Design review of a nanobody against an SH3 domain-containing protein

The target is an SH3 domain-containing protein from Euteleostomi, possibly a single domain of it: MELVLVQHDFEYTSKDGRLVSIKPNESYILVSRTNEHWWHVRKDLHTRPFYVPAQYVKELPTIMNTLLRWIHL

The starting nanobody, numbered sequentially and not by an antibody scheme, is: QVQLVESGGGLVQAGGSLRLSCAASGFTFRAYVMAWYRQAPGKEREWVAAIDNIIGFTRYADSVKGRFTISRDNAKNTVYLQMNSLKPEDTAVYYCNVSAAYSDTDVEDYWGQGTQVTVSA

Nothing here rests on binding measurements; every structure and outcome is computed.

The first variant changes binder alanine 35 to asparagine in CDR1, with phenylalanine 57 to serine and arginine 59 to histidine in CDR2. Ala35 grazes target His37, Phe57 rests against target His8, Gln55 and Tyr56, and Arg59 hydrogen-bonds to target His37, Gln55 and the Glu36 backbone. The predicted binding call is a loss, so the starting design remains the reference, the best design so far. The variant cannot be placed reliably on the target. Shortening two contacting CDR2 side chains is a plausible cause, though no substitution is isolated.

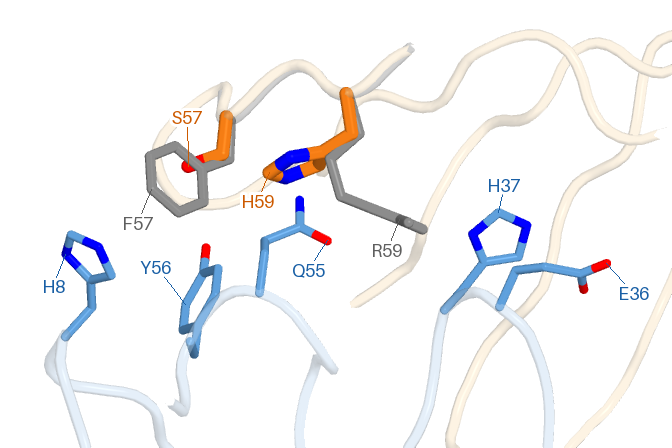
Arginine 59 to histidine and phenylalanine 57 to serine are overlaid on the earlier pose near target His8, Glu36, His37, Gln55 and Tyr56, with old side chains gray, new ones orange and target residues blue. Dashes in these pictures mark polar contacts in a single prediction; the discussion ignores those that don't recur across predictions.

The next variant changes CDR2 aspartate 52 to serine, isoleucine 54 to leucine and phenylalanine 57 to glutamate. All three original residues touch target Tyr56, Asp52 with a hydrogen bond, and Ile54 also meets target Phe10. Predicted affinity worsens, and the reference stands. No dependable pose emerges, but a new charge and altered packing may suit this aromatic patch poorly.

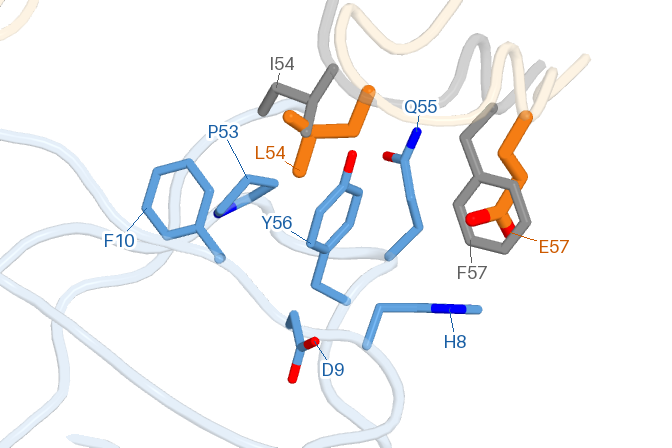
Isoleucine 54 to leucine and phenylalanine 57 to glutamate are overlaid on the earlier pose near target His8, Phe10, Gln55 and Tyr56.

In CDR3, tyrosine 102 to arginine replaces a residue that meets target Lys15 through packing, a side-chain hydrogen bond and backbone pairing. Per the model, binding moves neither up nor down appreciably, and the reference is kept. Arg102 retains only the backbone pairing, which suggests that the ring contributes little.

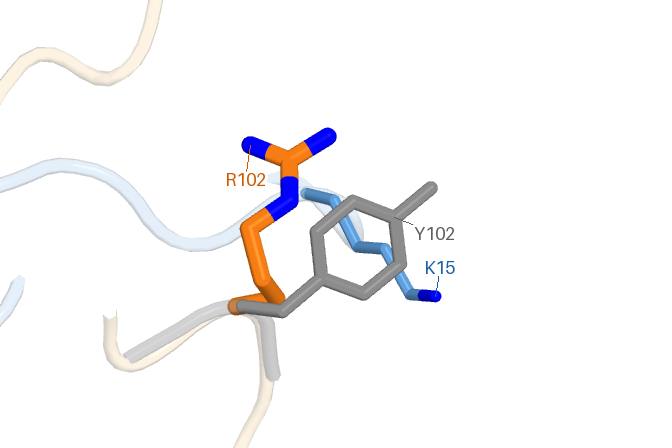
Tyrosine 102 to arginine is shown beside target Lys15.

In CDR1, phenylalanine 29 to tyrosine comes with arginine 30 to glutamate. Phe29 has no consistent target contact, and Arg30 only brushes target Thr13. Edited this way, the binder is expected to bind more strongly, and it becomes the reference. Tyr29 lies against target Lys15, while Glu30 meets target Tyr12 and hydrogen-bonds to the Thr13 backbone. Hydrogen bonds also appear from binder Thr28, Asp52 and Tyr102 to target Lys15, Gln55 and Asp16, respectively. The pair probably helps by engaging a nearly idle stretch of CDR1.

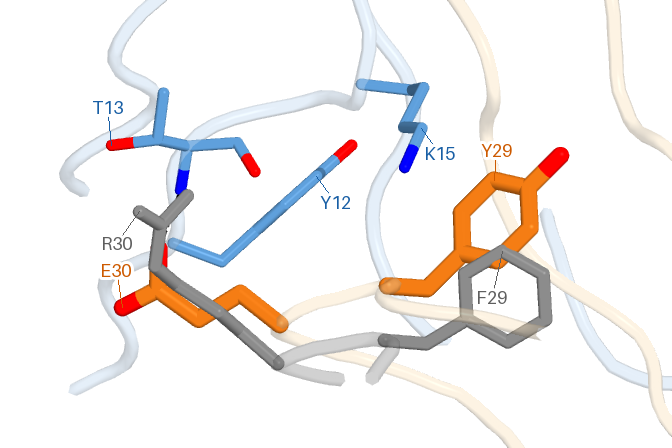
Arginine 30 to glutamate and phenylalanine 29 to tyrosine are shown with target Tyr12, Thr13 and Lys15.

Alanine 101 to proline alters a CDR3 residue seated against target Tyr12, Trp38 and Tyr51. Introducing it greatly increases predicted affinity, and this variant becomes the reference. Pro101 keeps those contacts and adds a backbone hydrogen bond with target Lys15. Aromatic grooves on SH3 domains typically recognize proline, and its ring likely fits this one while stiffening the loop.

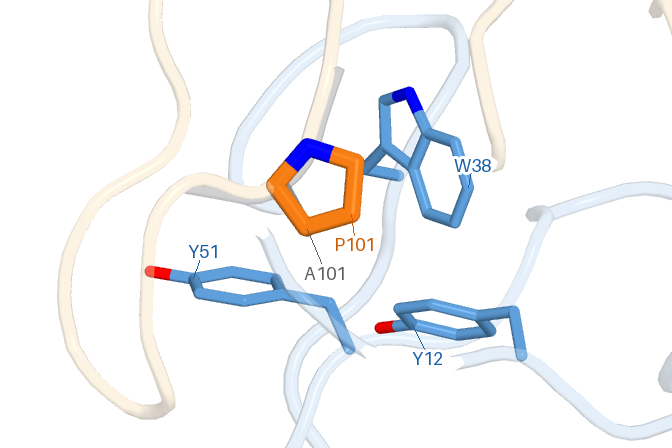
Alanine 101 to proline is shown among target Tyr12, Trp38 and Tyr51.

Arginine 59 to leucine replaces the CDR2 side chain that hydrogen-bonds to target Glu36, His37 and Gln55. The computed affinity trails that of the reference by a wide margin. Leu59 still touches target Gln55 but makes none of these bonds, and binder Phe57 loses target His8 and Tyr56. The arginine's polar head appears to anchor the neighboring packing as well.

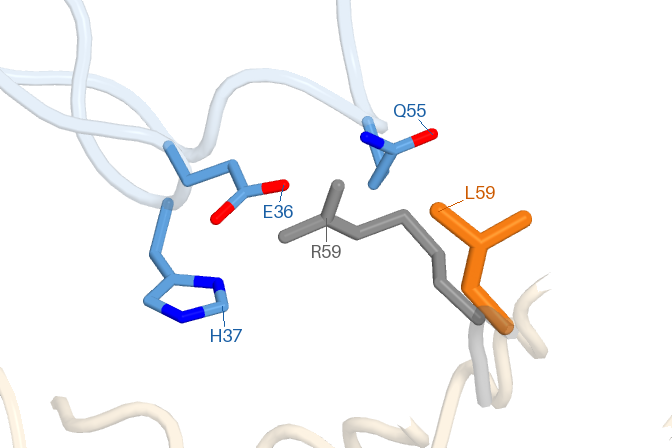
Arginine 59 to leucine is shown with target Glu36, His37 and Gln55.

Another variant combines tyrosine 29 to phenylalanine and alanine 35 to phenylalanine in CDR1 with serine 103 to tyrosine in CDR3. Tyr29 contacts target Lys15, Ala35 grazes target His37, and Ser103 lies against target Asp16. The predicted binding call is a large loss. There is no reliable pose to explain it, although large rings replacing two small side chains could crowd the interface.

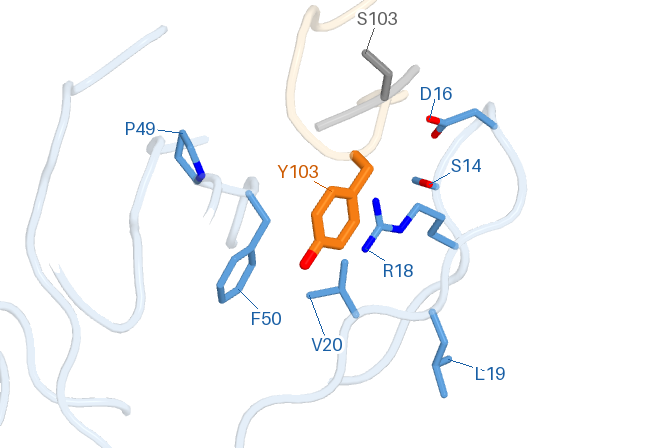
Serine 103 to tyrosine is shown near target Ser14, Asp16, Arg18 and Phe50.

Glutamate 30 to serine, phenylalanine 57 to isoleucine and aspartate 106 to glutamate alter all three binder loops. Glu30 contacts target Tyr12 and Thr13, Phe57 covers target His8, Gln55 and Tyr56, and Asp106 skims target Tyr51. Modelled affinity is roughly maintained, and the reference stays. Ser30 keeps the bond to the target Thr13 backbone, Ile57 reaches the same partners as the ring, and Glu106 remains peripheral. Although some contacts shift elsewhere, position 57 does not seem to need an aromatic residue.

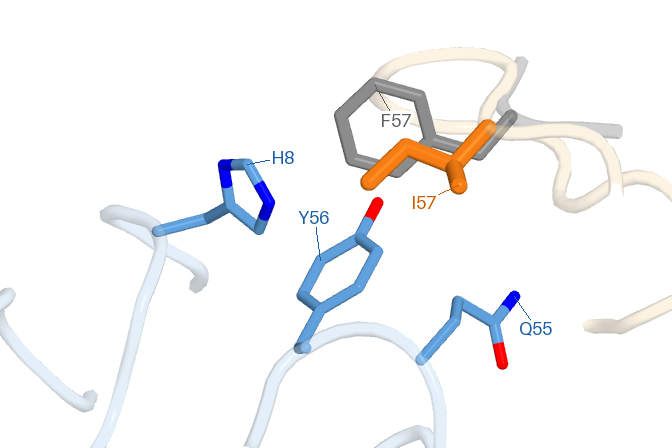
Phenylalanine 57 to isoleucine is shown against target His8, Gln55 and Tyr56.

Threonine 105 to alanine changes a CDR3 residue whose backbone hydrogen-bonds to target Tyr51. Per the model, binding stays about level, and the substitution is not carried forward. Ala105 makes the same bond, so the threonine side chain is probably dispensable.

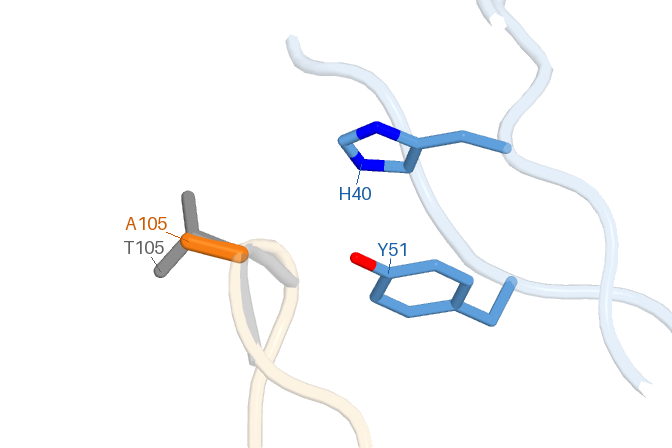
Threonine 105 to alanine is shown with target His40 and Tyr51.

Tyrosine 29 to aspartate replaces the CDR1 ring lying against target Lys15. With this substitution, the binder is expected to bind less strongly. Asp29 hardly reaches the lysine, and binder Thr28 and Pro101 lose their hydrogen bonds to it. An opposite charge on a short side chain apparently cannot replace the ring's packing.

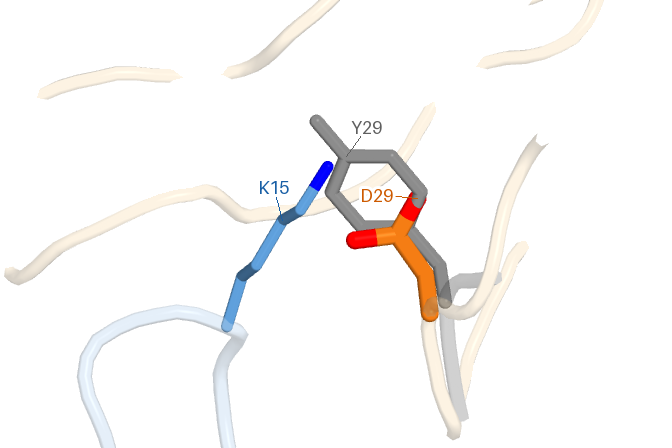
Tyrosine 29 to aspartate is shown beside target Lys15.

Glycine 56 to leucine and arginine 59 to lysine in CDR2 accompany serine 103 to alanine in CDR3. Gly56 lightly touches target Tyr56, Arg59 bonds to target Glu36, His37 and Gln55, and Ser103 contacts target Asp16. Introducing the three sharply decreases predicted affinity. Leu56 finds no stable partner, Ala103 keeps its contact, and Lys59 merely rests on target Gln55. Binder Asp52 and Ile54 also lose contacts. The cause is not isolated, but the missing bonds echo Leu59 and suggest that positive charge alone is insufficient there.

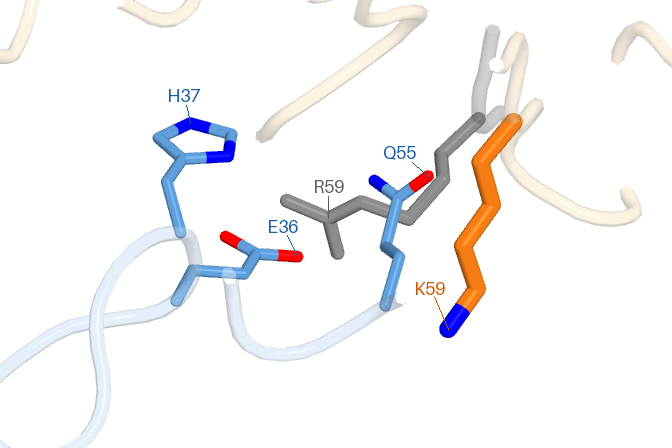
Arginine 59 to lysine is shown with target Glu36, His37 and Gln55.

Tyrosine 102 to serine alters the CDR3 residue that leans on target Lys15 and pairs with the backbone there and at Asp16. The computed affinity about equals that of the reference, which is retained. Ser102 only grazes both residues, and neighboring binder Pro101 and Ser103 lose contacts too. These losses do not explain the level result, but the position again looks tolerant.

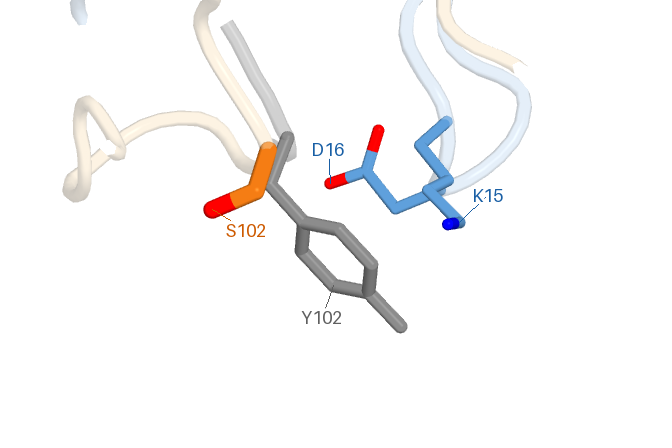
Tyrosine 102 to serine is shown with target Lys15 and Asp16.

Arginine 59 to tyrosine in CDR2 is paired with serine 99 to arginine in CDR3. Arg59 bonds to target Glu36, His37 and Gln55, and Ser99 to target Asn35 and Trp38. The predicted binding call is a large loss. No trustworthy pose results. Removing Arg59 could be enough, though a long side chain at 99 may also be hard to accommodate.

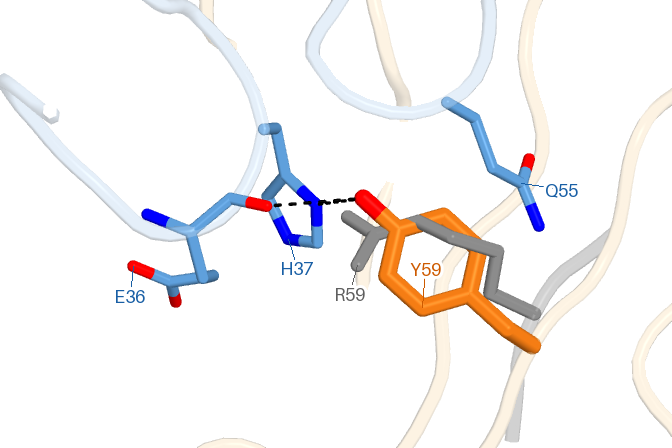
Arginine 59 to tyrosine is shown near target Glu36, His37 and Gln55.

Glutamate 30 to aspartate in CDR1 comes with valine 107 to tyrosine in CDR3. Glu30 contacts target Tyr12 and Thr13, while Val107 sits against target Trp38 and Tyr51. Predicted affinity worsens. Asp30 preserves most of the glutamate's contacts. Tyr107 keeps target Tyr51 but exchanges Trp38 for Thr34 and Asn35, hydrogen-bonding to the latter, and binder Asp52, Ser99 and Pro101 each lose a bond while other contacts form. The larger ring may unsettle the fit, although the two substitutions cannot be separated.

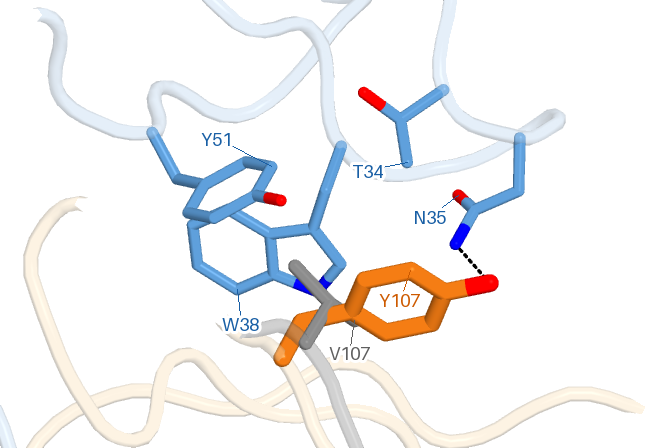
Valine 107 to tyrosine is shown with target Thr34, Asn35, Trp38 and Tyr51.

Within CDR3, proline 101 to tyrosine accompanies aspartate 104 to glutamate. Pro101 occupies the target's aromatic groove, while Asp104 forms a salt bridge with target Arg18 and a backbone hydrogen bond to target His40. Per the model, binding moves steeply downward. The binder has no well-defined placement. Tyrosine may overfill the groove, or the longer acid may misalign the salt bridge.

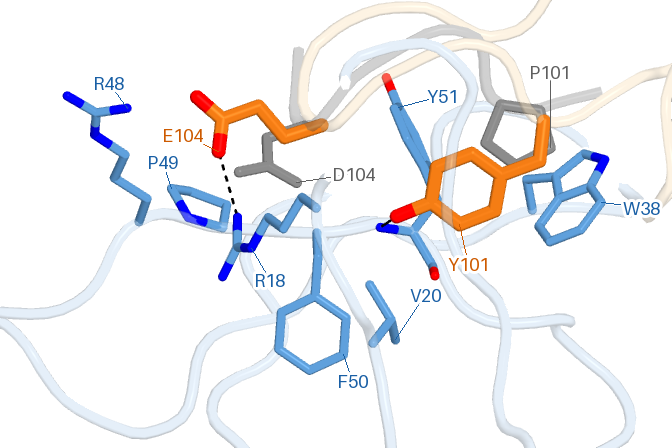
Proline 101 to tyrosine and aspartate 104 to glutamate are shown near target Arg18, Trp38, Arg48 and Tyr51.

Serine 103 to arginine changes the CDR3 residue lying against target Asp16. So edited, the binder is expected to bind less strongly. Arg103 touches that aspartate without forming a salt bridge, and binder Asp104 now sits close to the same negative charge. Among other shifts, binder Pro101 loses its bond to target Lys15. The long side chain likely disturbs the loop without gaining a charge pair.

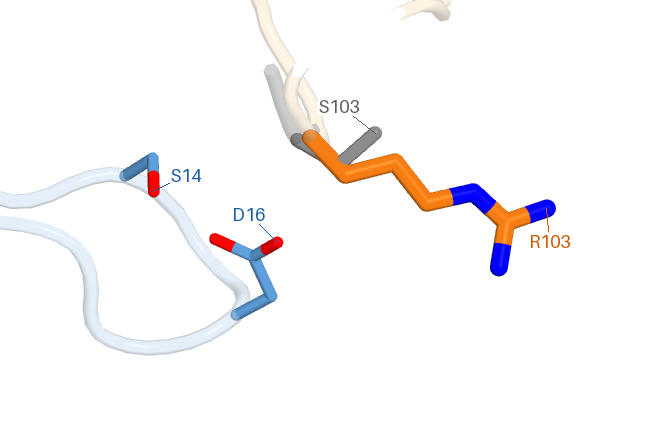
Serine 103 to arginine is shown with target Ser14 and Asp16.

Phenylalanine 57 to alanine in CDR2 joins proline 101 to tryptophan and tyrosine 102 to lysine in CDR3. Phe57 covers target His8, Gln55 and Tyr56, Pro101 meets target Tyr12, Trp38 and Tyr51, and Tyr102 pairs with target Lys15 and Asp16. Introducing these substitutions greatly decreases predicted affinity. No credible pose is found. Since position 102 tolerates other residues, excess bulk at 101 and lost packing at 57 are the likelier causes.

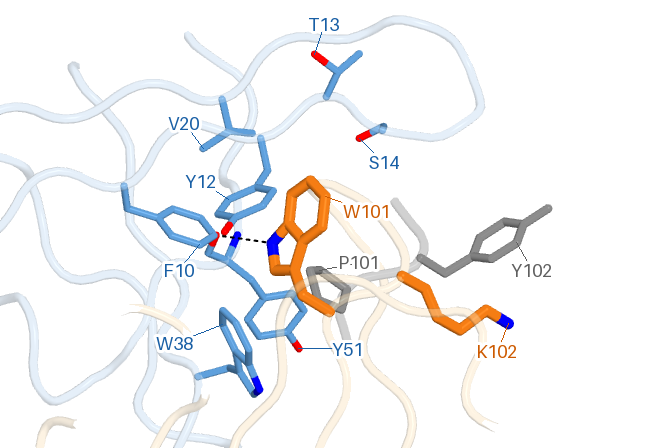
Proline 101 to tryptophan and tyrosine 102 to lysine are shown near target Phe10, Tyr12, Trp38 and Tyr51.

Isoleucine 55 to arginine and phenylalanine 57 to isoleucine in CDR2 accompany aspartate 109 to glutamate in CDR3. Ile55 and Phe57 both contact target His8 and Tyr56, Phe57 also meets target Gln55, and Asp109 skims target Asn35. The computed affinity exceeds that of the reference, and the variant takes its place. Arg55 keeps its packing and backbone bond with target Tyr56 but leaves His8. Ile57 retains the ring's partners and adds a backbone hydrogen bond to target Gln55, while Glu109 stays marginal. Binder Ala31 gains target Phe10, and binder Ala35 and Trp47 gain target His37, whereas binder Tyr37 releases target Glu36 and binder Glu30 loses some packing. A modest reseating may explain the gain, which belongs to the three substitutions together.

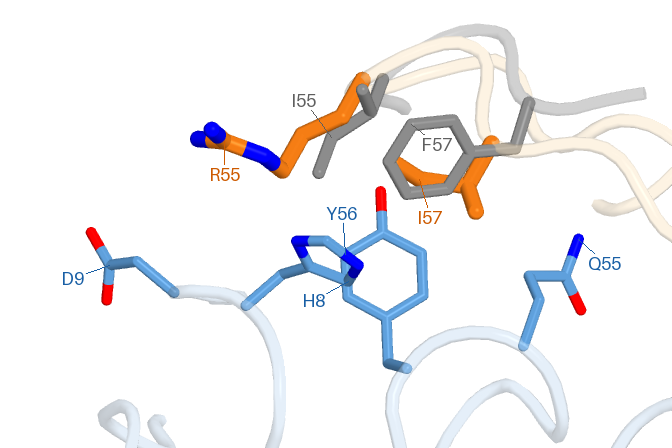
Phenylalanine 57 to isoleucine and isoleucine 55 to arginine are shown with target His8, Asp9, Gln55 and Tyr56.

This variant is the best overall, with a confidently modelled interface and far better predicted binding than the start. It carries forward Tyr29, Glu30, Arg55, Ile57, Pro101 and Glu109, and its sequence is: QVQLVESGGGLVQAGGSLRLSCAASGFTYEAYVMAWYRQAPGKEREWVAAIDNIRGITRYADSVKGRFTISRDNAKNTVYLQMNSLKPEDTAVYYCNVSAPYSDTDVEEYWGQGTQVTVSA

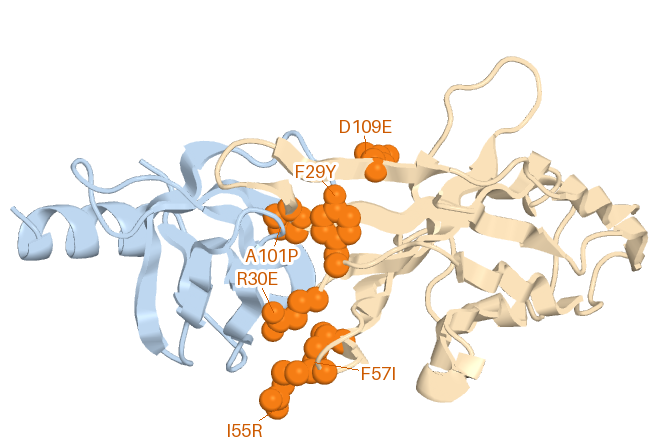
The whole final complex is shown with the target pale blue, the binder pale orange and side chains that differ from the start as orange spheres.

The predictions favor a binder built around Pro101 and Arg59, the two residues whose large effects are seen in isolation. Compact, nonpolar Pro101 sits against target Tyr12, Trp38 and Tyr51, with binder Val33 and Val107 also covering the tryptophan. Arg59 supplies reach and hydrogen-bond donors, and in the final model it holds target Glu36 through a backbone hydrogen bond and a salt bridge.

Around these, the favored design places binder Tyr29 along target Lys15 and binder Asp104 against target Arg18 and Arg48. In CDR2, Asp52 bonds to target Tyr56, Ile54 meets target Phe10, and a substantial hydrophobic residue at 57, isoleucine or phenylalanine, covers target His8, Gln55 and Tyr56. Binder position 30 appears to suit a polar side chain that reaches the target Thr13 backbone, while 102 and 105 offer the clearest room for variation.

The predictions argue against replacing binder Arg59, and against adding a charge merely because its opposite is nearby, as with binder Asp29 or Arg103. On the less direct evidence of combined substitutions, they also disfavor large aromatic residues at binder positions 35, 101, 103 and 107, and small or acidic side chains at 57.